# Shaping a minibinder against a bacterial cysteine synthase family protein

A tyrosine on a helix marks the binding site on this bacterial PLP-dependent cysteine synthase family protein, alongside a leucine-rich strand and several polar loops. All structures and binding effects described here are computed, and none has been measured in a laboratory.

Target sequence: MPLVTRVTDLIGRTPLFELAATSTGTRLLLKLEQFNPTGAAKIRMAREMVLDAERRGLLASGGHIIESTSGNTGLGLAVVAAERGYRFTAVVDHHACKDKLRAMRAMGAELVYVADDGDDNLATTAREDHAEAMAAARPDAYFTEQHNNDANAVGYYAVAEELLEDVERVDI

Starting 84-residue binder: GYHITPRRATAADIAAHRRILRDAARAAGYDDPDELDLGNLILVVLDLPADRLRFLVIDDDDLDDDDAADAEVVEITRDDDDDQ

The binder's second strand pairs with the target strand at Arg27, Leu29 and Lys31. Its other strands cover the target helix carrying Tyr156, and an acidic segment faces the loops. Each round mutates the baseline, the best binder so far.

## The paired strand and the adjoining helix

Under the round 1 variant, Arg8Leu + Leu43Val + Ala69Asn, interaction with the target is predicted to be essentially unaffected. Binder Val43 settles against target Leu28 and Leu30, while positions 8 and 69 loosen their hold on target His147. Gain and loss may cancel, and the starting design remains the baseline.

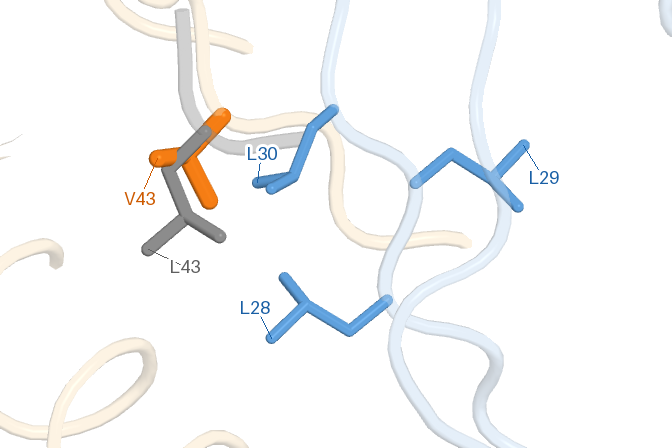
Leu43Val beside target Leu28, Leu29 and Leu30, with the old side chain gray, the new one orange and target residues blue. Throughout, dashed lines are the polar contacts of just the one model drawn; only those that persist from model to model count as bonds in the text.

For binding to the target, Ala24Gly + Phe55Tyr in round 2 is predicted to be beneficial. Binder Tyr55 keeps a ring against target Val159 and Leu163 and adds a hydrogen bond to the backbone of target Tyr156. Binder Ala28 replaces position 24 against target Leu19, perhaps because glycine lets the binder helix settle differently. Neither mutation can be credited alone, and both carry forward.

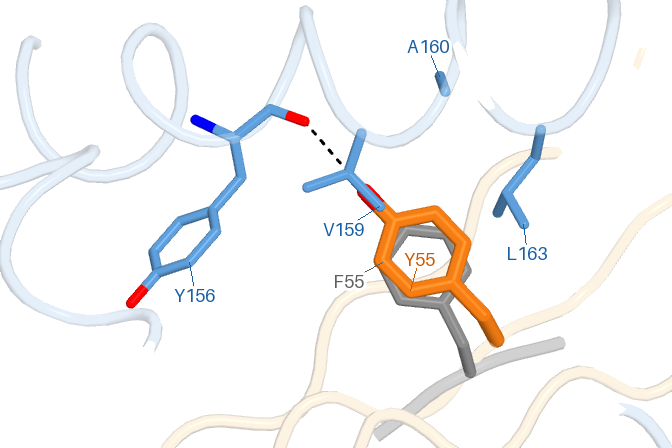
Phe55Tyr with target Tyr156, Val159, Ala160 and Leu163.

In round 3, Ala69Gln + Glu72Leu is predicted to strengthen binding. Binder Gln69 hydrogen-bonds to target His147, which alanine only grazed. Binder position 72 trades a hydrogen bond with target Asn152 for nonpolar contact with target Ala153. A longer polar group at the loop and a hydrophobic one on the helix could each help, and both join the baseline.

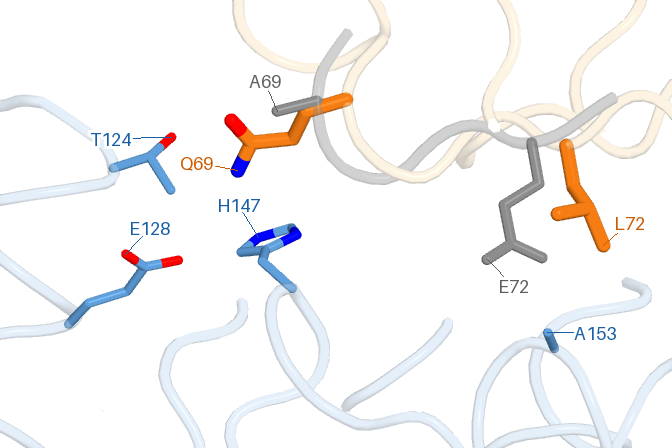
Glu72Leu and Ala69Gln near target Thr124, Glu128, His147 and Ala153, with the old binder laid onto the new pose.

Round 4 considers Leu43Met + Leu46Ile, and predicted affinity is neither clearly raised nor lowered. Binder Met43 rests on target Leu28 and Leu30, while Ile46 adds contact with target Leu29 and Val167. Extra hydrophobic contact here apparently offers little by itself, and the baseline stands.

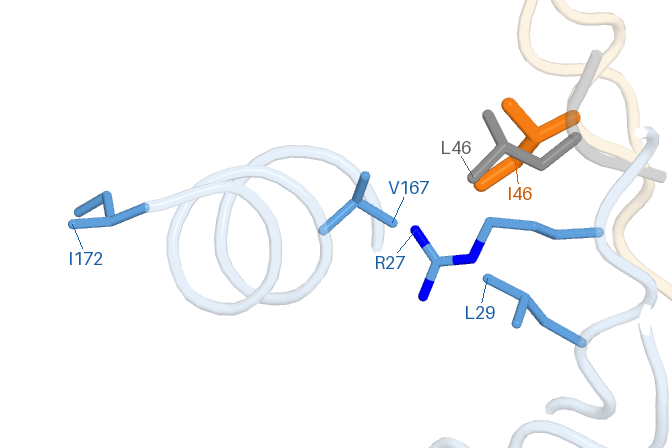
Leu46Ile with target Arg27, Leu29, Val167 and Ile172.

Under Leu46Tyr + Tyr55Phe + Asp65Ala in round 5, interaction is predicted to be strongly favoured. Binder Tyr46 keeps the backbone bond to target Arg27 and reaches target Val167. The pairing also lengthens, as binder Leu48 bonds to the backbone of target Gly25 and binder Pro49 lies against that glycine.

Binder Phe55 gives up tyrosine's hydrogen bonds but retains its nonpolar contacts, suggesting that the hydroxyl is dispensable. Position 65 has no stable target partner before or after. The aromatic ring at 46 may steady the strand's end, although its effect is not isolated. All three mutations carry forward.

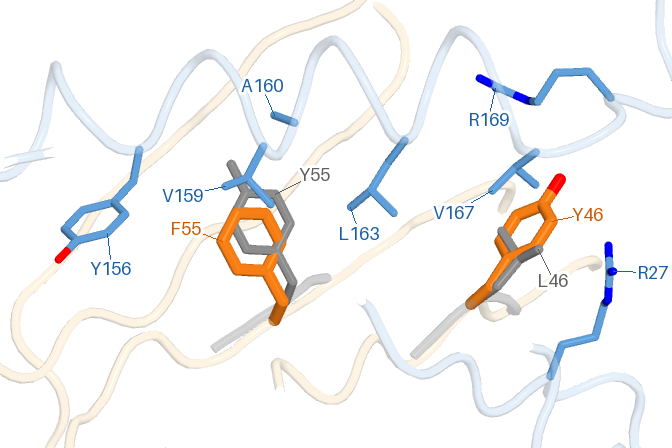
Leu46Tyr and Tyr55Phe among target Arg27, Tyr156, Val159, Leu163 and Val167.

## The loop entering the paired strand

For modelled binding, Asn40Gln + Leu41Ile in round 6 is roughly neutral. Binder Gln40 preserves the bonds to target Glu33 and Gln34, plausibly because they run between backbones. Binder Ile41 sits more loosely on target Leu32 than leucine does, at no evident cost. Neither mutation is kept.

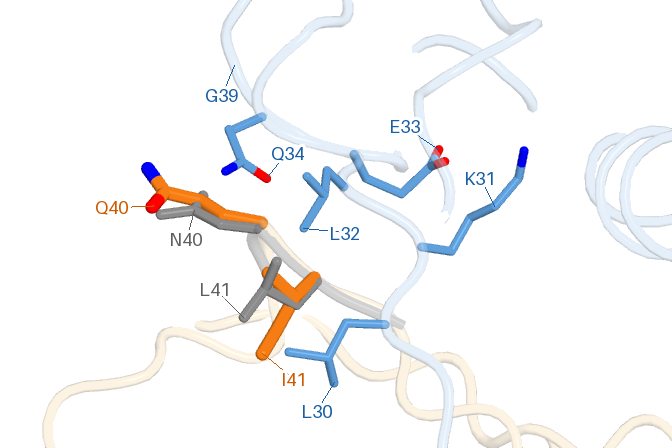
Asn40Gln and Leu41Ile beside target Leu30 through Gln34 and Gly39.

In round 7, Asn40Ser + Asp70Gly is predicted to leave binding about unchanged. Binder Ser40 holds the same backbone bonds, whereas Gly70 loses aspartate's hydrogen bond to target His147. Binder Asp61 exchanges its salt bridge with target Lys100 for a hydrogen bond to target Thr69, and binder Gly39 bonds to the backbone of target Ala41. These gains may offset the losses, and the baseline is retained.

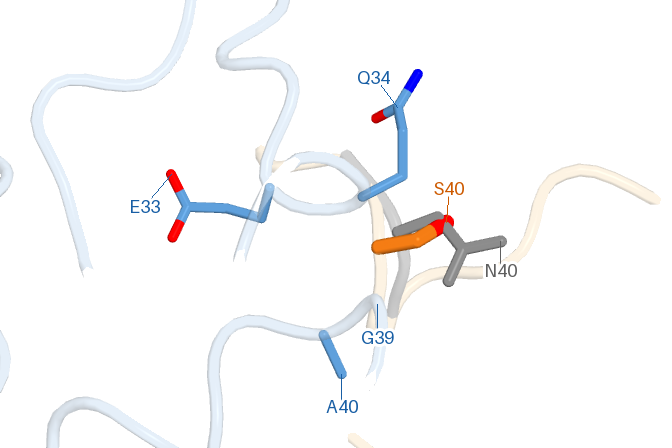
Asn40Ser with target Glu33, Gln34, Gly39 and Ala40.

Round 8 considers Asn40Asp + Asp51Gly, and predicted affinity is sharply lowered. Binder Asp40 leaves target Glu33 and Gln34 for target Ala40 and Asn72, possibly because its charge suits the neighbourhood of a glutamate poorly. Binder Gly51 cannot form the salt bridge to target Arg169, and the contacts with target Gly25 disappear. Both ends of the pairing loosen, so either mutation could be responsible. Both are discarded.

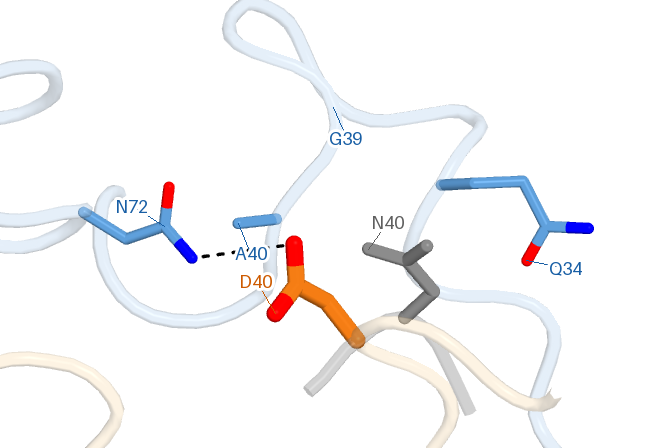
Asn40Asp with target Gln34, Gly39, Ala40 and Asn72.

## The sheet and its charged flanks

Under Gly24Ala + Tyr46Leu + Leu72Tyr in round 9, interaction is predicted to be strongly disfavoured. Binder Leu46 contacts target Leu29 instead of Val167, and the pairing no longer reaches target Gly25, consistent with the proposed role of tyrosine. However, binder Ala24 now meets target Leu28, Tyr72 shifts from target Ala153 to Asn152, and binder Tyr30 leaves target Leu19. The cause may be shared, and the baseline stands.

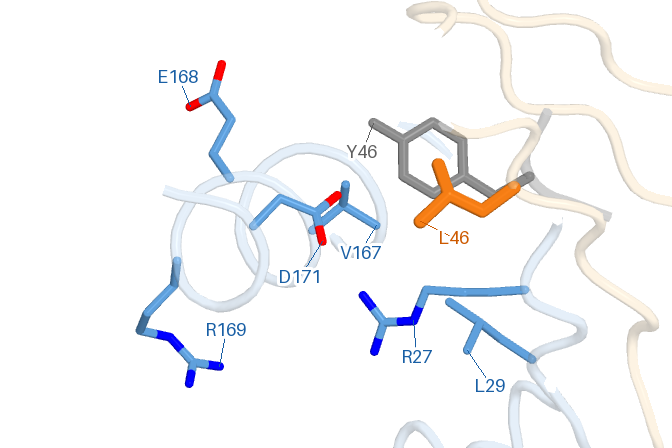
Tyr46Leu near target Arg27, Leu29, Val167 and Arg169.

For computed binding, Asp51Ser + Asp62Asn in round 10 is detrimental. The uncharged replacements lose salt bridges to target Arg169 and Lys42, respectively, and find no lasting partners. Binder Asp61 also loses its bridge to target Lys100. Polarity alone seems a poor substitute for charge at one or both positions, and the aspartates stay.

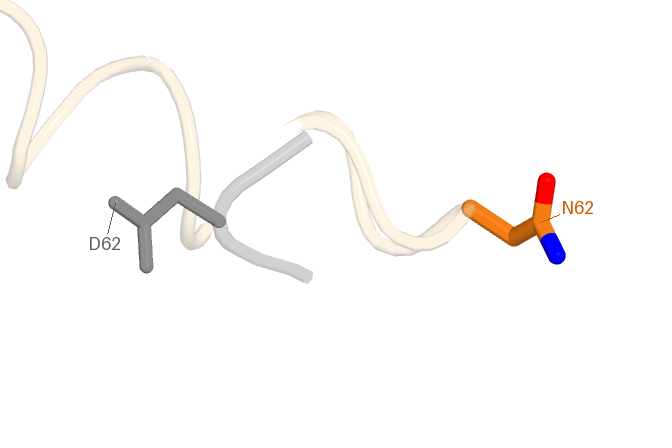
Asp62Asn, with the old binder laid onto the new pose and no target residue near enough to draw.

In round 11, Val44Leu + Arg78Tyr is predicted to weaken binding greatly. Binder Val44 bonds to the backbone of target Leu29 and fits against that residue and target Leu163. Leucine loses this arrangement, suggesting that even a slightly longer hydrophobic side chain fits poorly. Binder Tyr78 gains contact with target Leu164, but the pair is dropped.

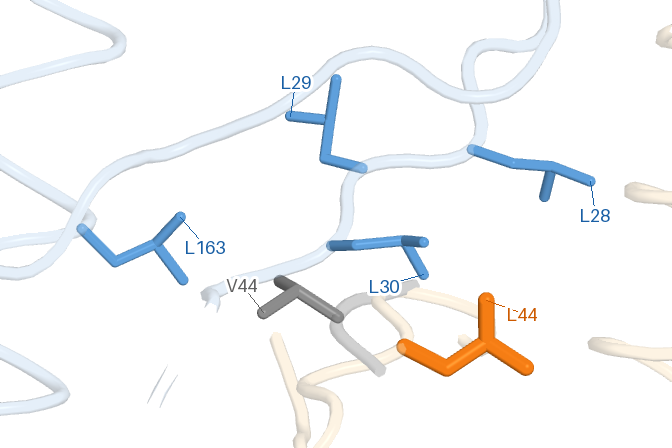
Val44Leu with target Leu28, Leu29, Leu30 and Leu163.

Round 12 considers Asp51Gln + Leu53His, and expected affinity falls far below the baseline. Binder His53 lies more closely on target Leu163 than leucine does, but Gln51 loses the salt bridge to target Arg169, and the target Gly25 contacts vanish. The missing charge, a polar ring on a hydrophobic surface, or both could explain the decline. Neither mutation is adopted.

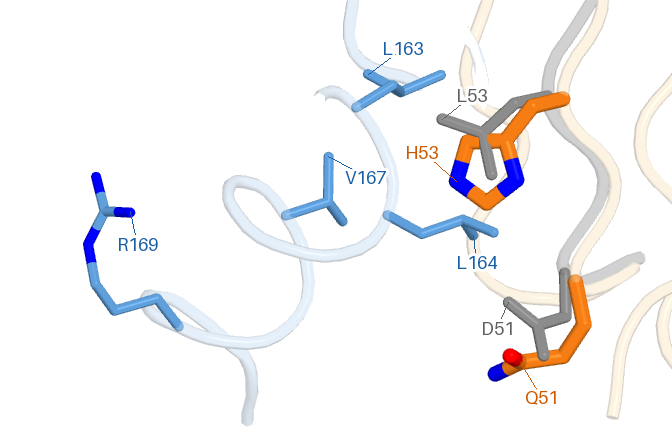
Leu53His and Asp51Gln near target Leu163, Leu164, Val167 and Arg169.

Under Leu43Glu + Asp61Lys in round 13, interaction is predicted to be disfavoured. Binder Glu43 only brushes the target leucines, where Leu43 rests on target Leu30. Binder Lys61 loses aspartate's contacts with target Gly71, Asn72 and Lys100. Charge beside leucines and repulsion between lysines are both plausible penalties, and the baseline is unchanged.

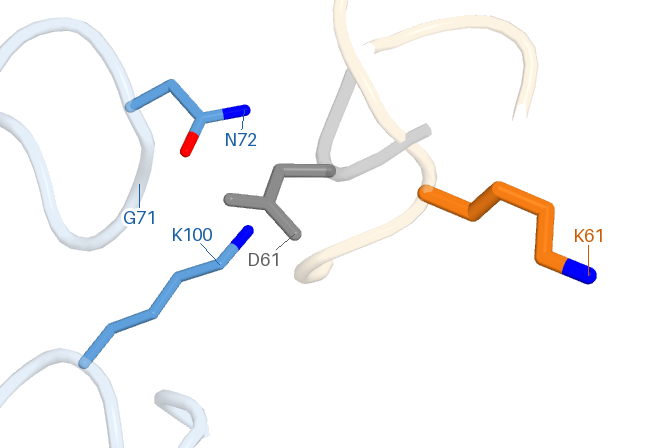
Asp61Lys with target Gly71, Asn72 and Lys100.

## The middle of the paired strand

For predicted binding, Val44Gln + Gln69Leu in round 14 is highly detrimental. Binder Gln44 still reaches target Leu163 but loses the backbone bond to target Leu29, and binder Val45 slips off target Leu28. Binder Leu69 makes only glancing contact with target His147. The resemblance to round 11 points toward position 44 without clearing position 69, and neither mutation is kept.

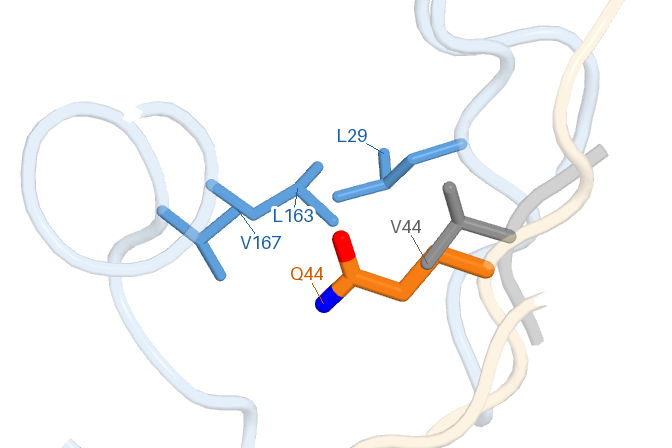
Val44Gln with target Leu29, Leu163 and Val167.

In round 15, Tyr2His + Val44Lys is predicted to weaken binding severely. Binder His2 maintains contact with target Leu164, but Lys44 loses valine's hold on target Leu29 and Leu163. The binder shifts, breaking backbone bonds to target Lys31 and Gln34 as well. A long, charged side chain probably cannot fit this nonpolar space, and the baseline stands.

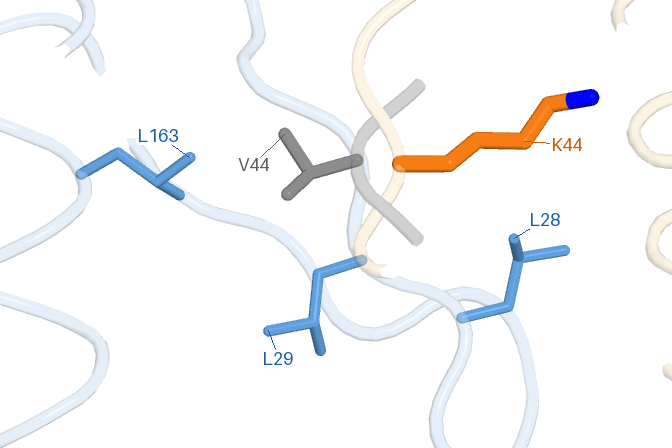
Val44Lys with target Leu28, Leu29 and Leu163.

## The interface as a whole

The best design comes from round 5 and is predicted to bind far better than the start, with a confidently modelled interface. It carries Ala24Gly + Leu46Tyr + Asp65Ala + Ala69Gln + Glu72Leu.

Final sequence: GYHITPRRATAADIAAHRRILRDGARAAGYDDPDELDLGNLILVVYDLPADRLRFLVIDDDDLDADDAQDALVVEITRDDDDDQ

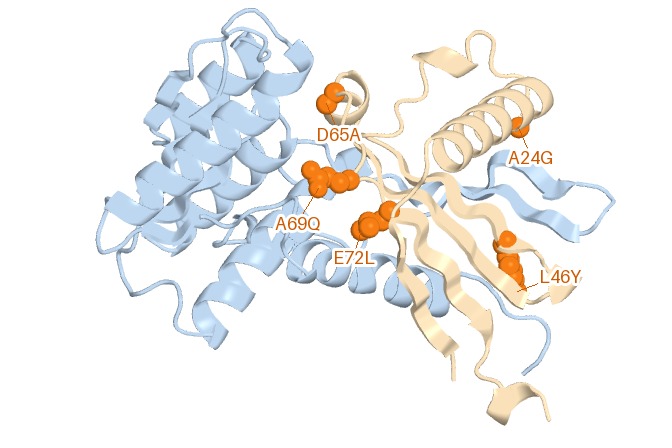
The final complex, with the target pale blue, the binder pale orange and side chains that differ from the start as orange spheres.

Because every round combines mutations, preferences at single positions remain inferences. The predictions chiefly favour backbone pairing from binder position 40 to 48, along target Gln34 to Gly25. This goes with an uncharged polar residue at binder position 40, a hydrophobic one at 43, compact valine at 44 and tyrosine at 46. Over the target helix, they favour an aromatic ring at binder position 55 and leucine at 72, with binder Gln69 beside target His147. At the flanks, they favour binder aspartates at 51, 61 and 62, facing target Arg169, Lys100 and Lys42, respectively.

The predictions argue against longer side chains at binder position 44, acids at 40 or 43, loss of negative charge at 51 or 62, and positive charge at 61. Above all, they disfavour new side-chain contacts that come at the expense of the paired backbone.